Side-chain replacements in a minibinder against DNA polymerase III subunit delta

The starting design is a helical minibinder of 69 residues, and the modelling finds no settled way for it to sit on its target, DNA polymerase III subunit delta from Erysipelotrichaceae. All structures and binding outcomes here are computed predictions, not laboratory measurements.

Target sequence: MDKAQLKKTQPVVYRTLSHALTSGRIAHAYMFAGPKSANTKNTALLFIQSLFCPHPDEDGFACQECDSCRRLAAHDAADVKWIEKERIKKNDIARLQEQFSTTAVERNGKRVYVLDRFDKATPDSSNALLKFLEEPGTSLFGILLVENAANTLTTIQSRCQLIQFRPGSIAYVKNALKDLTDEESADMLARAGYSFEEAAALVTDETYPLIREEAKVFFENMHRITAVYRMQREVFPAKGEHTTRQWVNVWLIWLLYYIKHSGRSDVRFEQKVALVAIVTETLDLLVRPVDLALCLDKVYARIRKAVNL

Starting binder sequence: DAELIEIYEGLWREALALDDPDADPEAGIAALEAIRRRVRRASERMDEDDRENALARIRTIRRHQEALL

Backbone model:
């Protein structure tokens, strides 16, 4: 994975990692979540190369041509340990801890560990990792590669910055969906970065057309406070069955679609720009665990303010 | 209904204030108390689900405001 491929195939991941690299605000642990087709492992390599590269580009990414980058690509660096087993066990974590305790010889040493397939690790290994995460070295960084973050302990999730990857090409996902749903759904879900498996599960769920319709109704009535009241009371109440990050994402994706493709004469261009920004910023926020009810209240308030200017 | 509108607009204002570094958390707590009193006065005109939803949102915002103190 080079940085041009990452930017093209994973633009949200690209921006998130670029911001971390250019700001110097590197989390002590990351969780790269996505299917193998999303290439999370090679993106981890690029990110590690970028932490060590003496010649980063303007976006903070490694050159991938210097000796440091080449050694890291060959897995020939003492400062970076990869655990690539089919199933990570407690002793693998213990060995990792010993290796970093005794190899602190490198100058000012950044030290990185990568745990592949961590969502398949044993529970004992997950508990052992918690002790490691609670007392990180000042220059120790972890990258956990998982297919589904929900299959990991919530205590580990809370100590990691989640980086959500999307599967495959937009064209592949859109074409694979054509027999399951309409062209608009296939296009919007593919462009939103869903895998075929994720998008197929969404469009075959009987809740999907209801959420899509609620986004349309909200868009058509968003100048009226009763539209927000309906959302808060009936669609996404605080304890509602469908008040989930998954369904709120679907609602936001379709709301964005209606905002962009509207021919409404009563929505000025400045309002349209503001609405697009509000929705896209909220989608970016929802990549991380958040208080969903508070997030919804904020998005409703921002939309109401934008349409009443 | 005008009273429900005022309750929800007040809640939205206080939710946005959590992101404002110049906002005073103690003033926000006082505003939430005023909204809670409106909810209780409106209890005969609000069904139970509306009241519970409004009170839940008040508790969520208050928890975050108290964390700022």
């Amino acid at each position: 994975m080079d940085k041009a491929q990452l930017k093209k195939t994973q633009p949200v991941v690209y921006r998130t990692l670029s911001h971390a690299l250019t700001s110097g605000r590197i989390a002590h642990a990351y969780m790269f979540a996505g299917p193998k087709s999303a290439n999370t492992k090679n993106t981890a390599l690029l990110f590690i190369q970028s932490l060590f590269c003496p010649h980063p580009d303007e976006d903070g990414f490694a050159c991938q041509e210097c000796d440091s980058c080449r050694r890291l690509a060959a897995h020939d660096a003492a400062d970076v340990k990869w655990i690539e087993k089919e199933r990570i066990k407690k002793n693998d974590i213990a060995r990792l801890q010993e290796q970093f305790s005794t190899t602190a010889v490198e100058r000012n040493g950044k030290r990185v560990y990568v745990l592949d397939r961590f969502d398949k690790a044993t529970p004992d290994s997950s508990n052992a990792l918690l002790k490691f995460l609670e007392e990180p070295g000042t220059s120790l960084f972890g990258i956990l590669l998982v297919e589904n973050a929900a299959n990991t302990l919530t205590t580990i999730q809370s100590r990691c910055q989640l980086i959500q990857f999307r599967p495959g090409s937009i064209a592949y996902v859109k074409n694979a969906l054509k027999d399951l749903t309409d062209e608009e759904s296939a296009d919007m879900l593919a462009r939103a970065g869903y895998s075929f498996e994720e998008a197929a599960a969404l469009v075959t769920d009987e809740t999907y057309p209801l959420i899509r319709e609620e986004a349309k109704v909200f868009f058509e009535n968003m100048h009226r406070i009763t539209a927000v009241y309906r959302m808060q009371r009936e669609v996404f109440p605080a304890k509602g069955e469908h008040t989930t990050r998954q369904w709120v994402n679907v609602w936001l994706i379709w709301l964005l679609y209606y905002i962009k493709h509207s021919g409404r004469s009563d929505v000025r261009f400045e309002q349209k720009v503001a609405l697009v920004a509000i929705v896209t910023e909220t989608l970016d926020l929802l990549v991380r665990p958040v208080d969903l009810a508070l997030c919804l209240d904020k998005v409703y308030a921002r939309i109401r303010k934008a349409v009443n200017l | 209904d005008a009273e429900l509108i005022e309750i929800y607009e007040g809640l939205w204002r206080e939710a946005l204030a959590l992101d404002d570094p110049d906002a005073d958390p103690e003033a926000g707590i006082a505003a939430l108390e005023a909204i809670r009193r409106r909810v209780r006065r409106a209890s005969e005109r609000m069904d139970e689900d509306d009241r519970e939803n409004a009170l839940a949102r008040i508790r969520t915002i208050r928890r975050h405001q108290e964390a700022l103190l």

Every replacement is made in the binder, and residues numbered above 200 belong to the target. Each variant is compared with the parent sequence, meaning the best design up to that point.

The modelled complex suggests that D50->Q with R57->A loosens binding relative to the parent sequence. The replacements remove an acid and a base from the binder's third helix. Neither design has a reliable placement, so contacts cannot explain the difference, and the starting design stays.

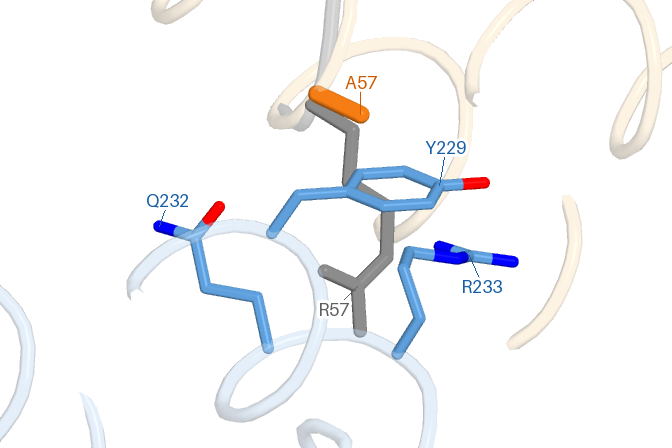
Overlay of R57->A with target Y229, Q232 and R233, showing the old side chain in gray, the new one in orange and target residues in blue. Only one of the repeated predictions is pictured each time, with dashes for its possible hydrogen bonds; a bond that most other predictions lack is treated as absent in the text.

The variant carrying L16->M and R57->K looks, in prediction, like a worse binder than the parent sequence. Both replacements are conservative, keeping a hydrophobic side chain on the first helix and a positive charge on the third. The placement remains uncertain, leaving the cause unknown, and neither is kept.

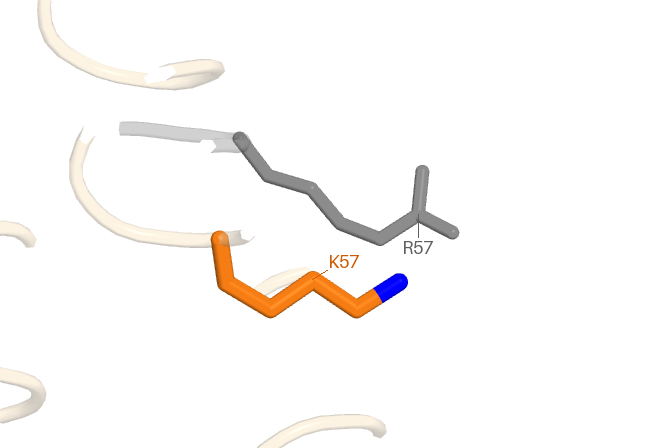
Overlay of R57->K, with no target residue near enough to be drawn.

For predicted binding, A15->S with L16->M is detrimental. These neighbours lie in the first helix, and serine generally supports a helix less well than alanine. That may contribute, but there are no dependable contacts to consult, and the pair is dropped.

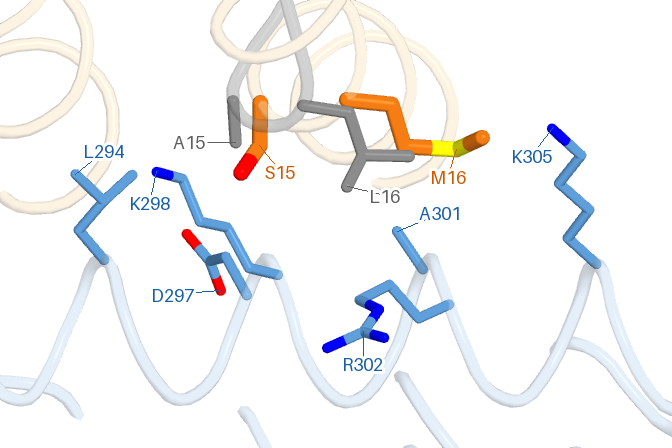
L16->M and A15->S with target L294, D297, K298, A301, R302 and K305.

Checked in silico, W12->R with A56->D looks like a large upgrade, and the binder now takes a defined position. On its first helix, R12 lies against target V228, Q232, D297 and Y300 and hydrogen bonds to Q232. On its third, D56 forms a salt bridge with target K239. Arginine's flexible stem and charged tip plausibly suit this partly polar, acidic patch better than a rigid indole, though the gain cannot be assigned to either replacement alone. Both are carried forward.

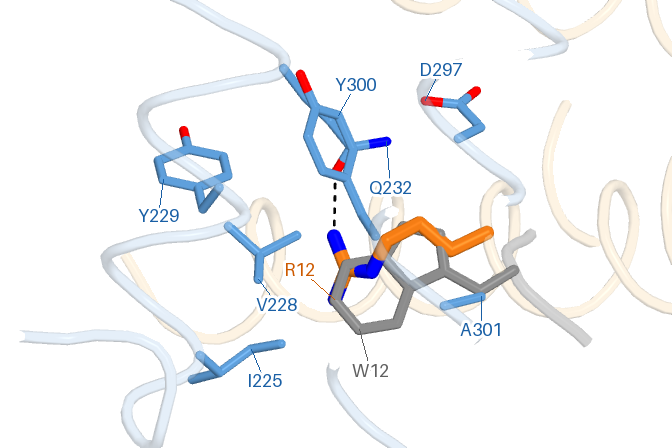
W12->R with target I225, V228, Y229, Q232, D297, Y300 and A301.

Built from this new parent sequence, the variant with L16->M and R57->Y is predicted to be much the weaker binder. In the parent, binder L16 rests on target A301 and R302, while R57 pairs with target D297 and hydrogen bonds to the backbone of Q232, F236 and A293. Tyrosine offers neither the charge nor the array of hydrogen bond donors, which may be why the variant loses its defined position. The methionine could also contribute, and both are discarded.

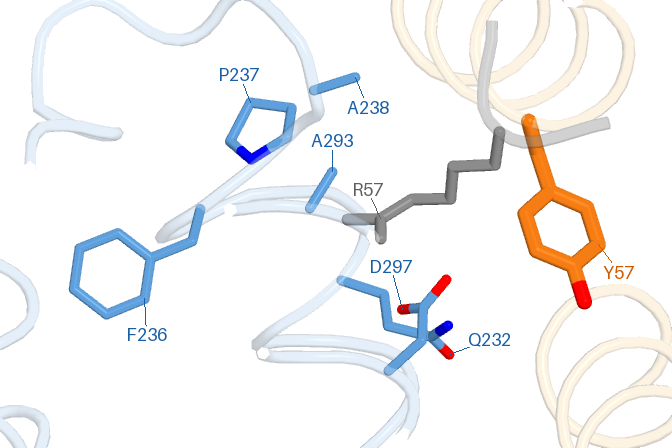
Overlay of R57->Y with target Q232, F236, P237, A238, A293 and D297.

If D56->E and R57->E are engineered into the binder, the target is expected to find it a far looser partner. Position 56 keeps the charge that pairs with target K239 but grows longer. Position 57 reverses its charge, which would probably repel target D297 and forfeit the backbone hydrogen bonds. No reliable complex emerges, and the parent sequence stands.

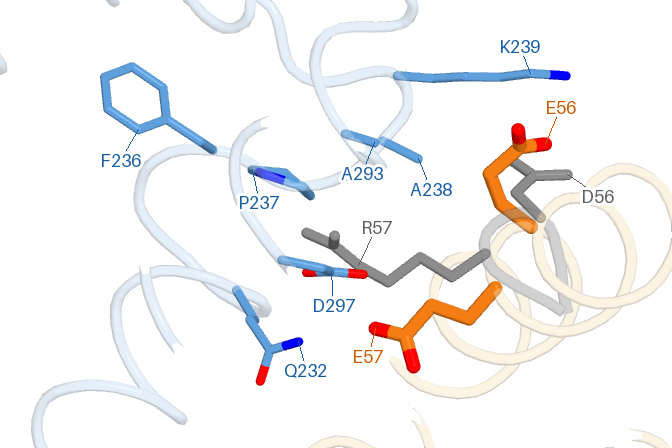
Overlay of R57->E and D56->E with target Q232, F236, P237, A238, K239, A293 and D297.

The modelled complex suggests that A15->E with R63->E greatly loosens binding. In the parent sequence, binder A15 only grazes target L294, D297 and K298, and R63, on the third helix, just reaches D291. Both replacements would bring acids near target aspartates, and glutamate may be too large at position 15. The variant has no clear placement to confirm either idea and is set aside.

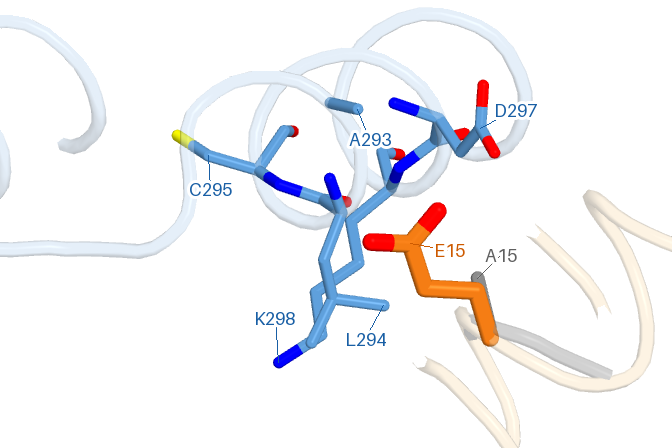
Overlay of A15->E with target A293, L294, C295, D297 and K298.

The variant with D47->F and R63->F looks like a much worse binder in the model. Binder D47, in a loop, lightly touches target R233, as R63 does target D291. Phenylalanine removes a complementary charge at each site, and the placement becomes uncertain, suggesting that even glancing charges may matter. Neither replacement is retained.

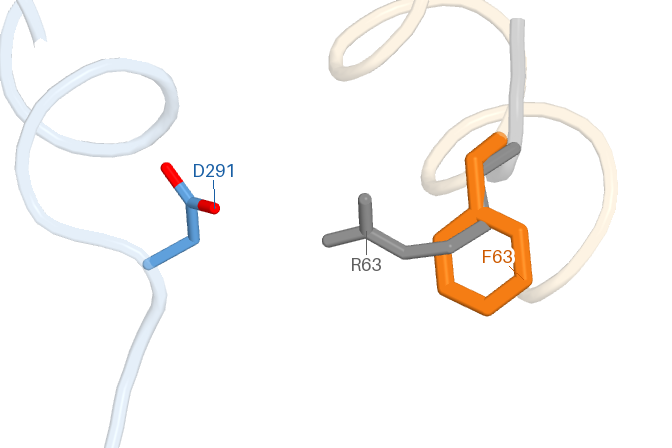
Overlay of R63->F with target D291.

For computed binding, L16->K with D50->Q is strongly detrimental. Lysine puts a positive charge where leucine rests on target A301 and R302, and glutamine gives up the salt bridge from binder D50 to target R233. Repulsion at one site or lost attraction at the other could explain why the binder no longer settles. The parent sequence is unchanged.

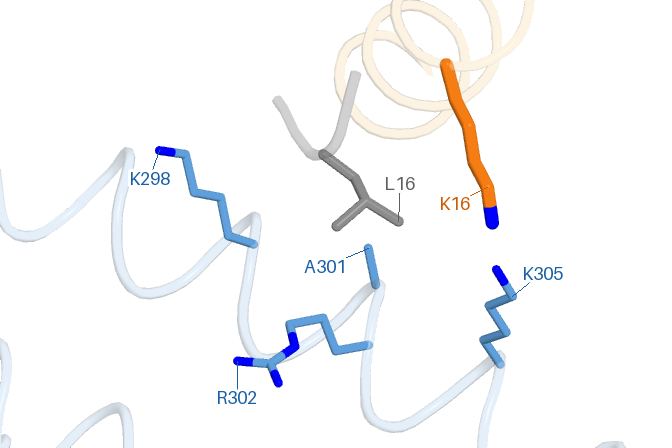
Overlay of L16->K with target K298, A301, R302 and K305.

Checked in silico, E14->Q with A54->L looks like a major upgrade. Neither position 14 in the first helix nor position 54 in the third makes steady contact with the target, before or after. Elsewhere, binder Y8 gains packing against target R233. The replacements may adjust how the binder's helices sit together, but the contacts do not establish a cause or say which one matters. Both join the parent sequence.

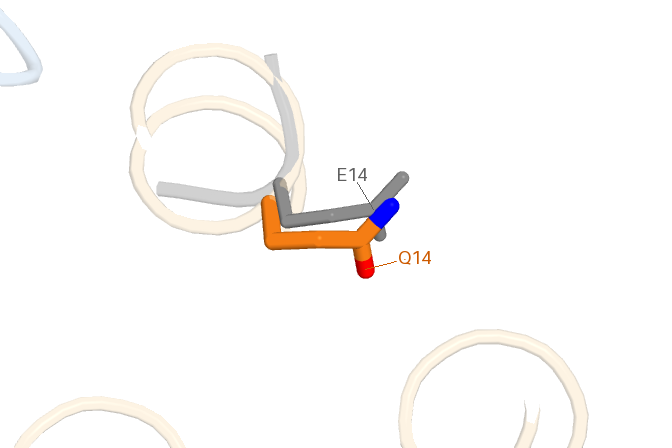
E14->Q, with no target residue near enough to be drawn.

Built from the updated parent sequence, the variant with Y8->W and T60->S is predicted to bind far more weakly. Binder Y8, on the first helix, lies against target Y229, Q232 and R233, whereas tryptophan misses R233. On the third helix, serine trades threonine's packing on target D291 and L294 for a hydrogen bond to D291. Binder I5 also loses target Y229, R57 loses Q232, and R59 comes near the like-charged target K239. New packing of binder R12 on A301 and R57 on A293 apparently does not compensate. The larger ring may be displacing the interface, and the variant is dropped.

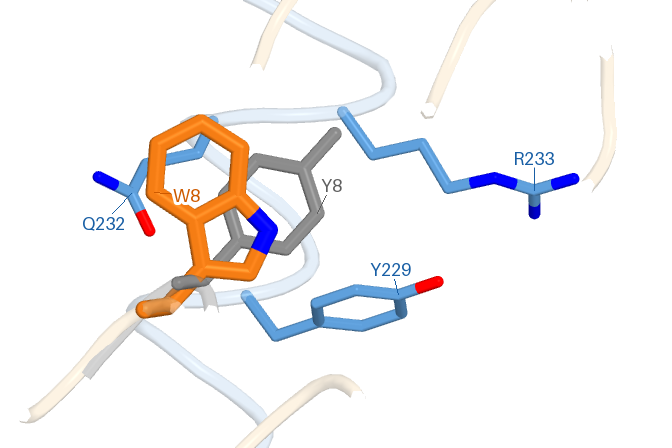
Y8->W with target Y229, Q232 and R233.

If Y8->F and T60->S are introduced instead, the target is expected to find the binder an essentially unchanged partner. Phenylalanine keeps the packing on target Y229, Q232 and R233, so the tyrosine hydroxyl seems dispensable. S60 again hydrogen bonds to target D291, while binder H64 loses its own bond to that residue. This variant differs from the preceding one only at position 8, which points to tryptophan as the source of that loss. With no clear gain, Y8 and T60 stay.

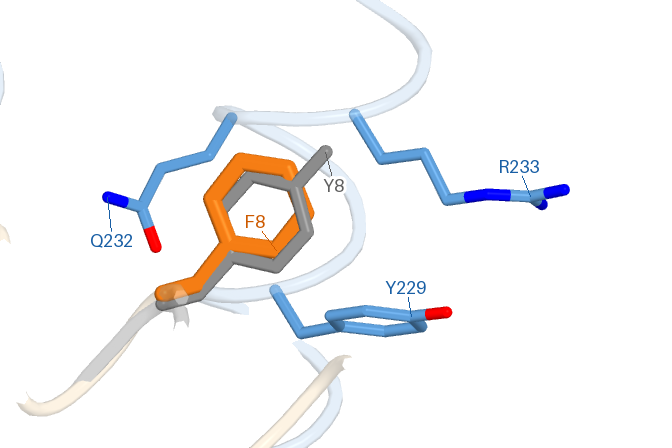
Y8->F with target Y229, Q232 and R233.

The modelled complex suggests that Y8->M with L16->R sharply loosens binding. Methionine lacks the flat ring that spans target Y229, Q232 and R233. Binder L16 now contacts target A301, R302 and K305, so arginine there would face positive charges. Either could account for the loss of a defined placement, and neither is kept.

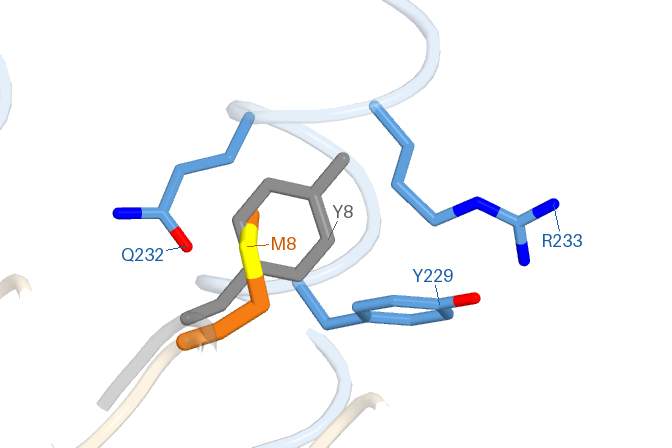
Y8->M with target Y229, Q232 and R233.

The variant with Y8->L and D47->E looks, by prediction, like a far worse binder, with no dependable position on the target. Glutamate preserves the loop's negative charge near target R233, while leucine is shorter than tyrosine and has no aromatic face to offer Y229, Q232 and R233. The lost ring seems the likelier cause, although it is not tested alone. The parent sequence holds.

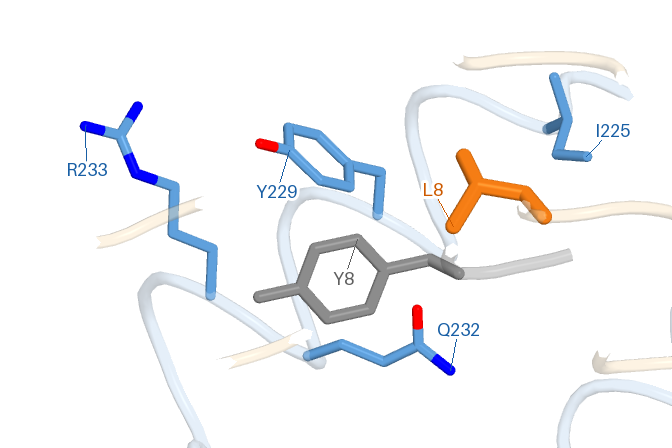
Y8->L with target I225, Y229, Q232 and R233.

For modelled binding, R12->F with D56->Y is highly detrimental. F12 keeps target V228 and picks up I225, A301 and R304, but gives up D297, Y300 and the hydrogen bond to Q232. Y56 retains target A238 but loses K239. Binder I5 leaves I225 and Y229, Y8 exchanges Q232 for I225, and new salt bridges join binder E9 to R304 and D49 to R233. The binder appears to shift into a less favourable fit without the charges at 12 and 56, and the pair is discarded.

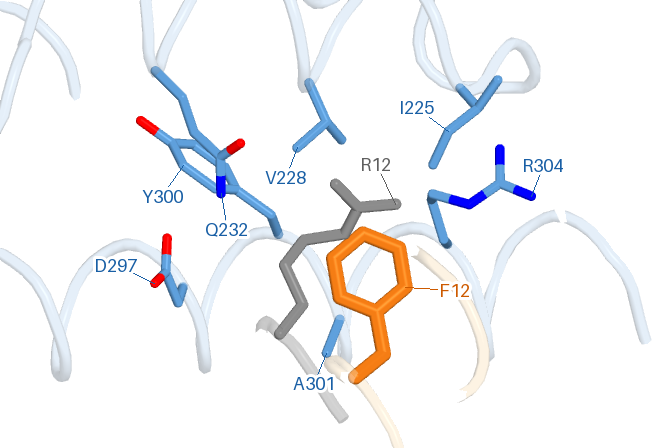
R12->F with target I225, V228, Q232, D297, Y300, A301 and R304.

Checked in silico, D1->K with L16->F looks like a large downgrade. Position 1, at the binder's loop-like start, has no steady target contact in either form. Phenylalanine at 16 still meets target A301 and R302 but loses K305. The rigid ring may fit less well than leucine, though so small a contact change hardly explains the size of the drop. Neither is adopted.

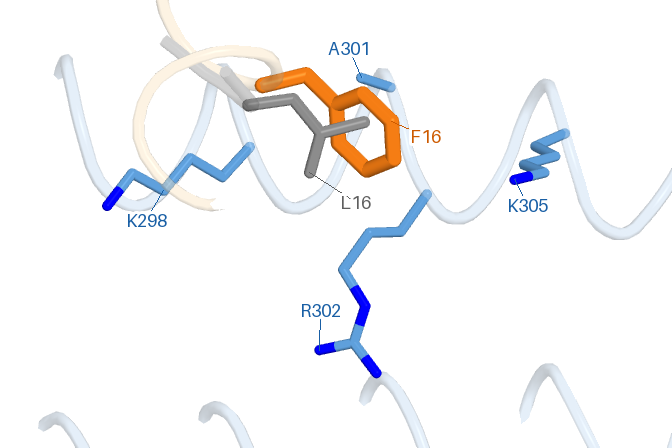
L16->F with target K298, A301, R302 and K305.

The best design overall carries W12->R, E14->Q, A54->L and A56->D. It has a confidently modelled interface and is predicted to bind far better than the starting design.

Final binder sequence: DAELIEIYEGLRRQALALDDPDADPEAGIAALEAIRRRVRRASERMDEDDRENLLDRIRTIRRHQEALL

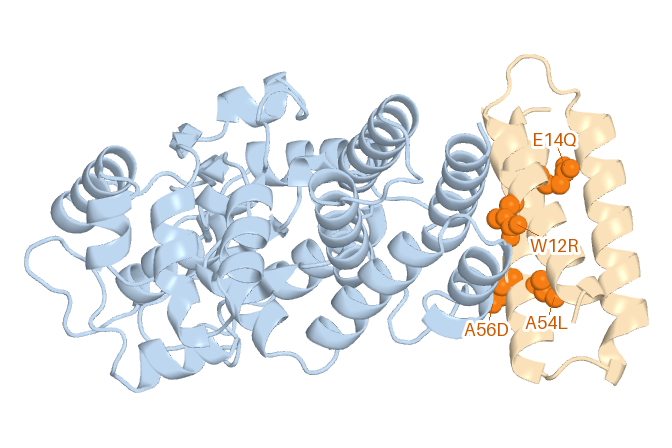
The whole final complex, with the target in pale blue, the binder in pale orange and side chains that differ from the start as orange spheres.

The predictions favor a binder that meets this target with its first and third helices. On the first, they favor tyrosine or phenylalanine at 8 against target Y229, Q232 and R233, arginine at 12 reaching Q232 and D297, and leucine at 16 against A301, R302 and K305. Binder L4, I5 and L18 add hydrophobic packing and D19 pairs with target K298, although these positions are untested.

On the third helix, the predictions favor arginine at 57, bonding to the target backbone and D297, flanked by complementary charges: binder D50 for target R233, D56 near K239 and R63 for D291. Binder N53 adds hydrogen bonds to the target backbone, while T60 and H64 cover D291 and L294. Q14 and L54 are worth keeping together despite making no steady contact.

The predictions disfavor tryptophan at 8. On the less certain evidence of paired replacements, they also disfavor non-aromatic residues at 8, aromatics at 12 and 56, positive charge or extra bulk at 16, acids facing target D291 or D297, and giving up R57.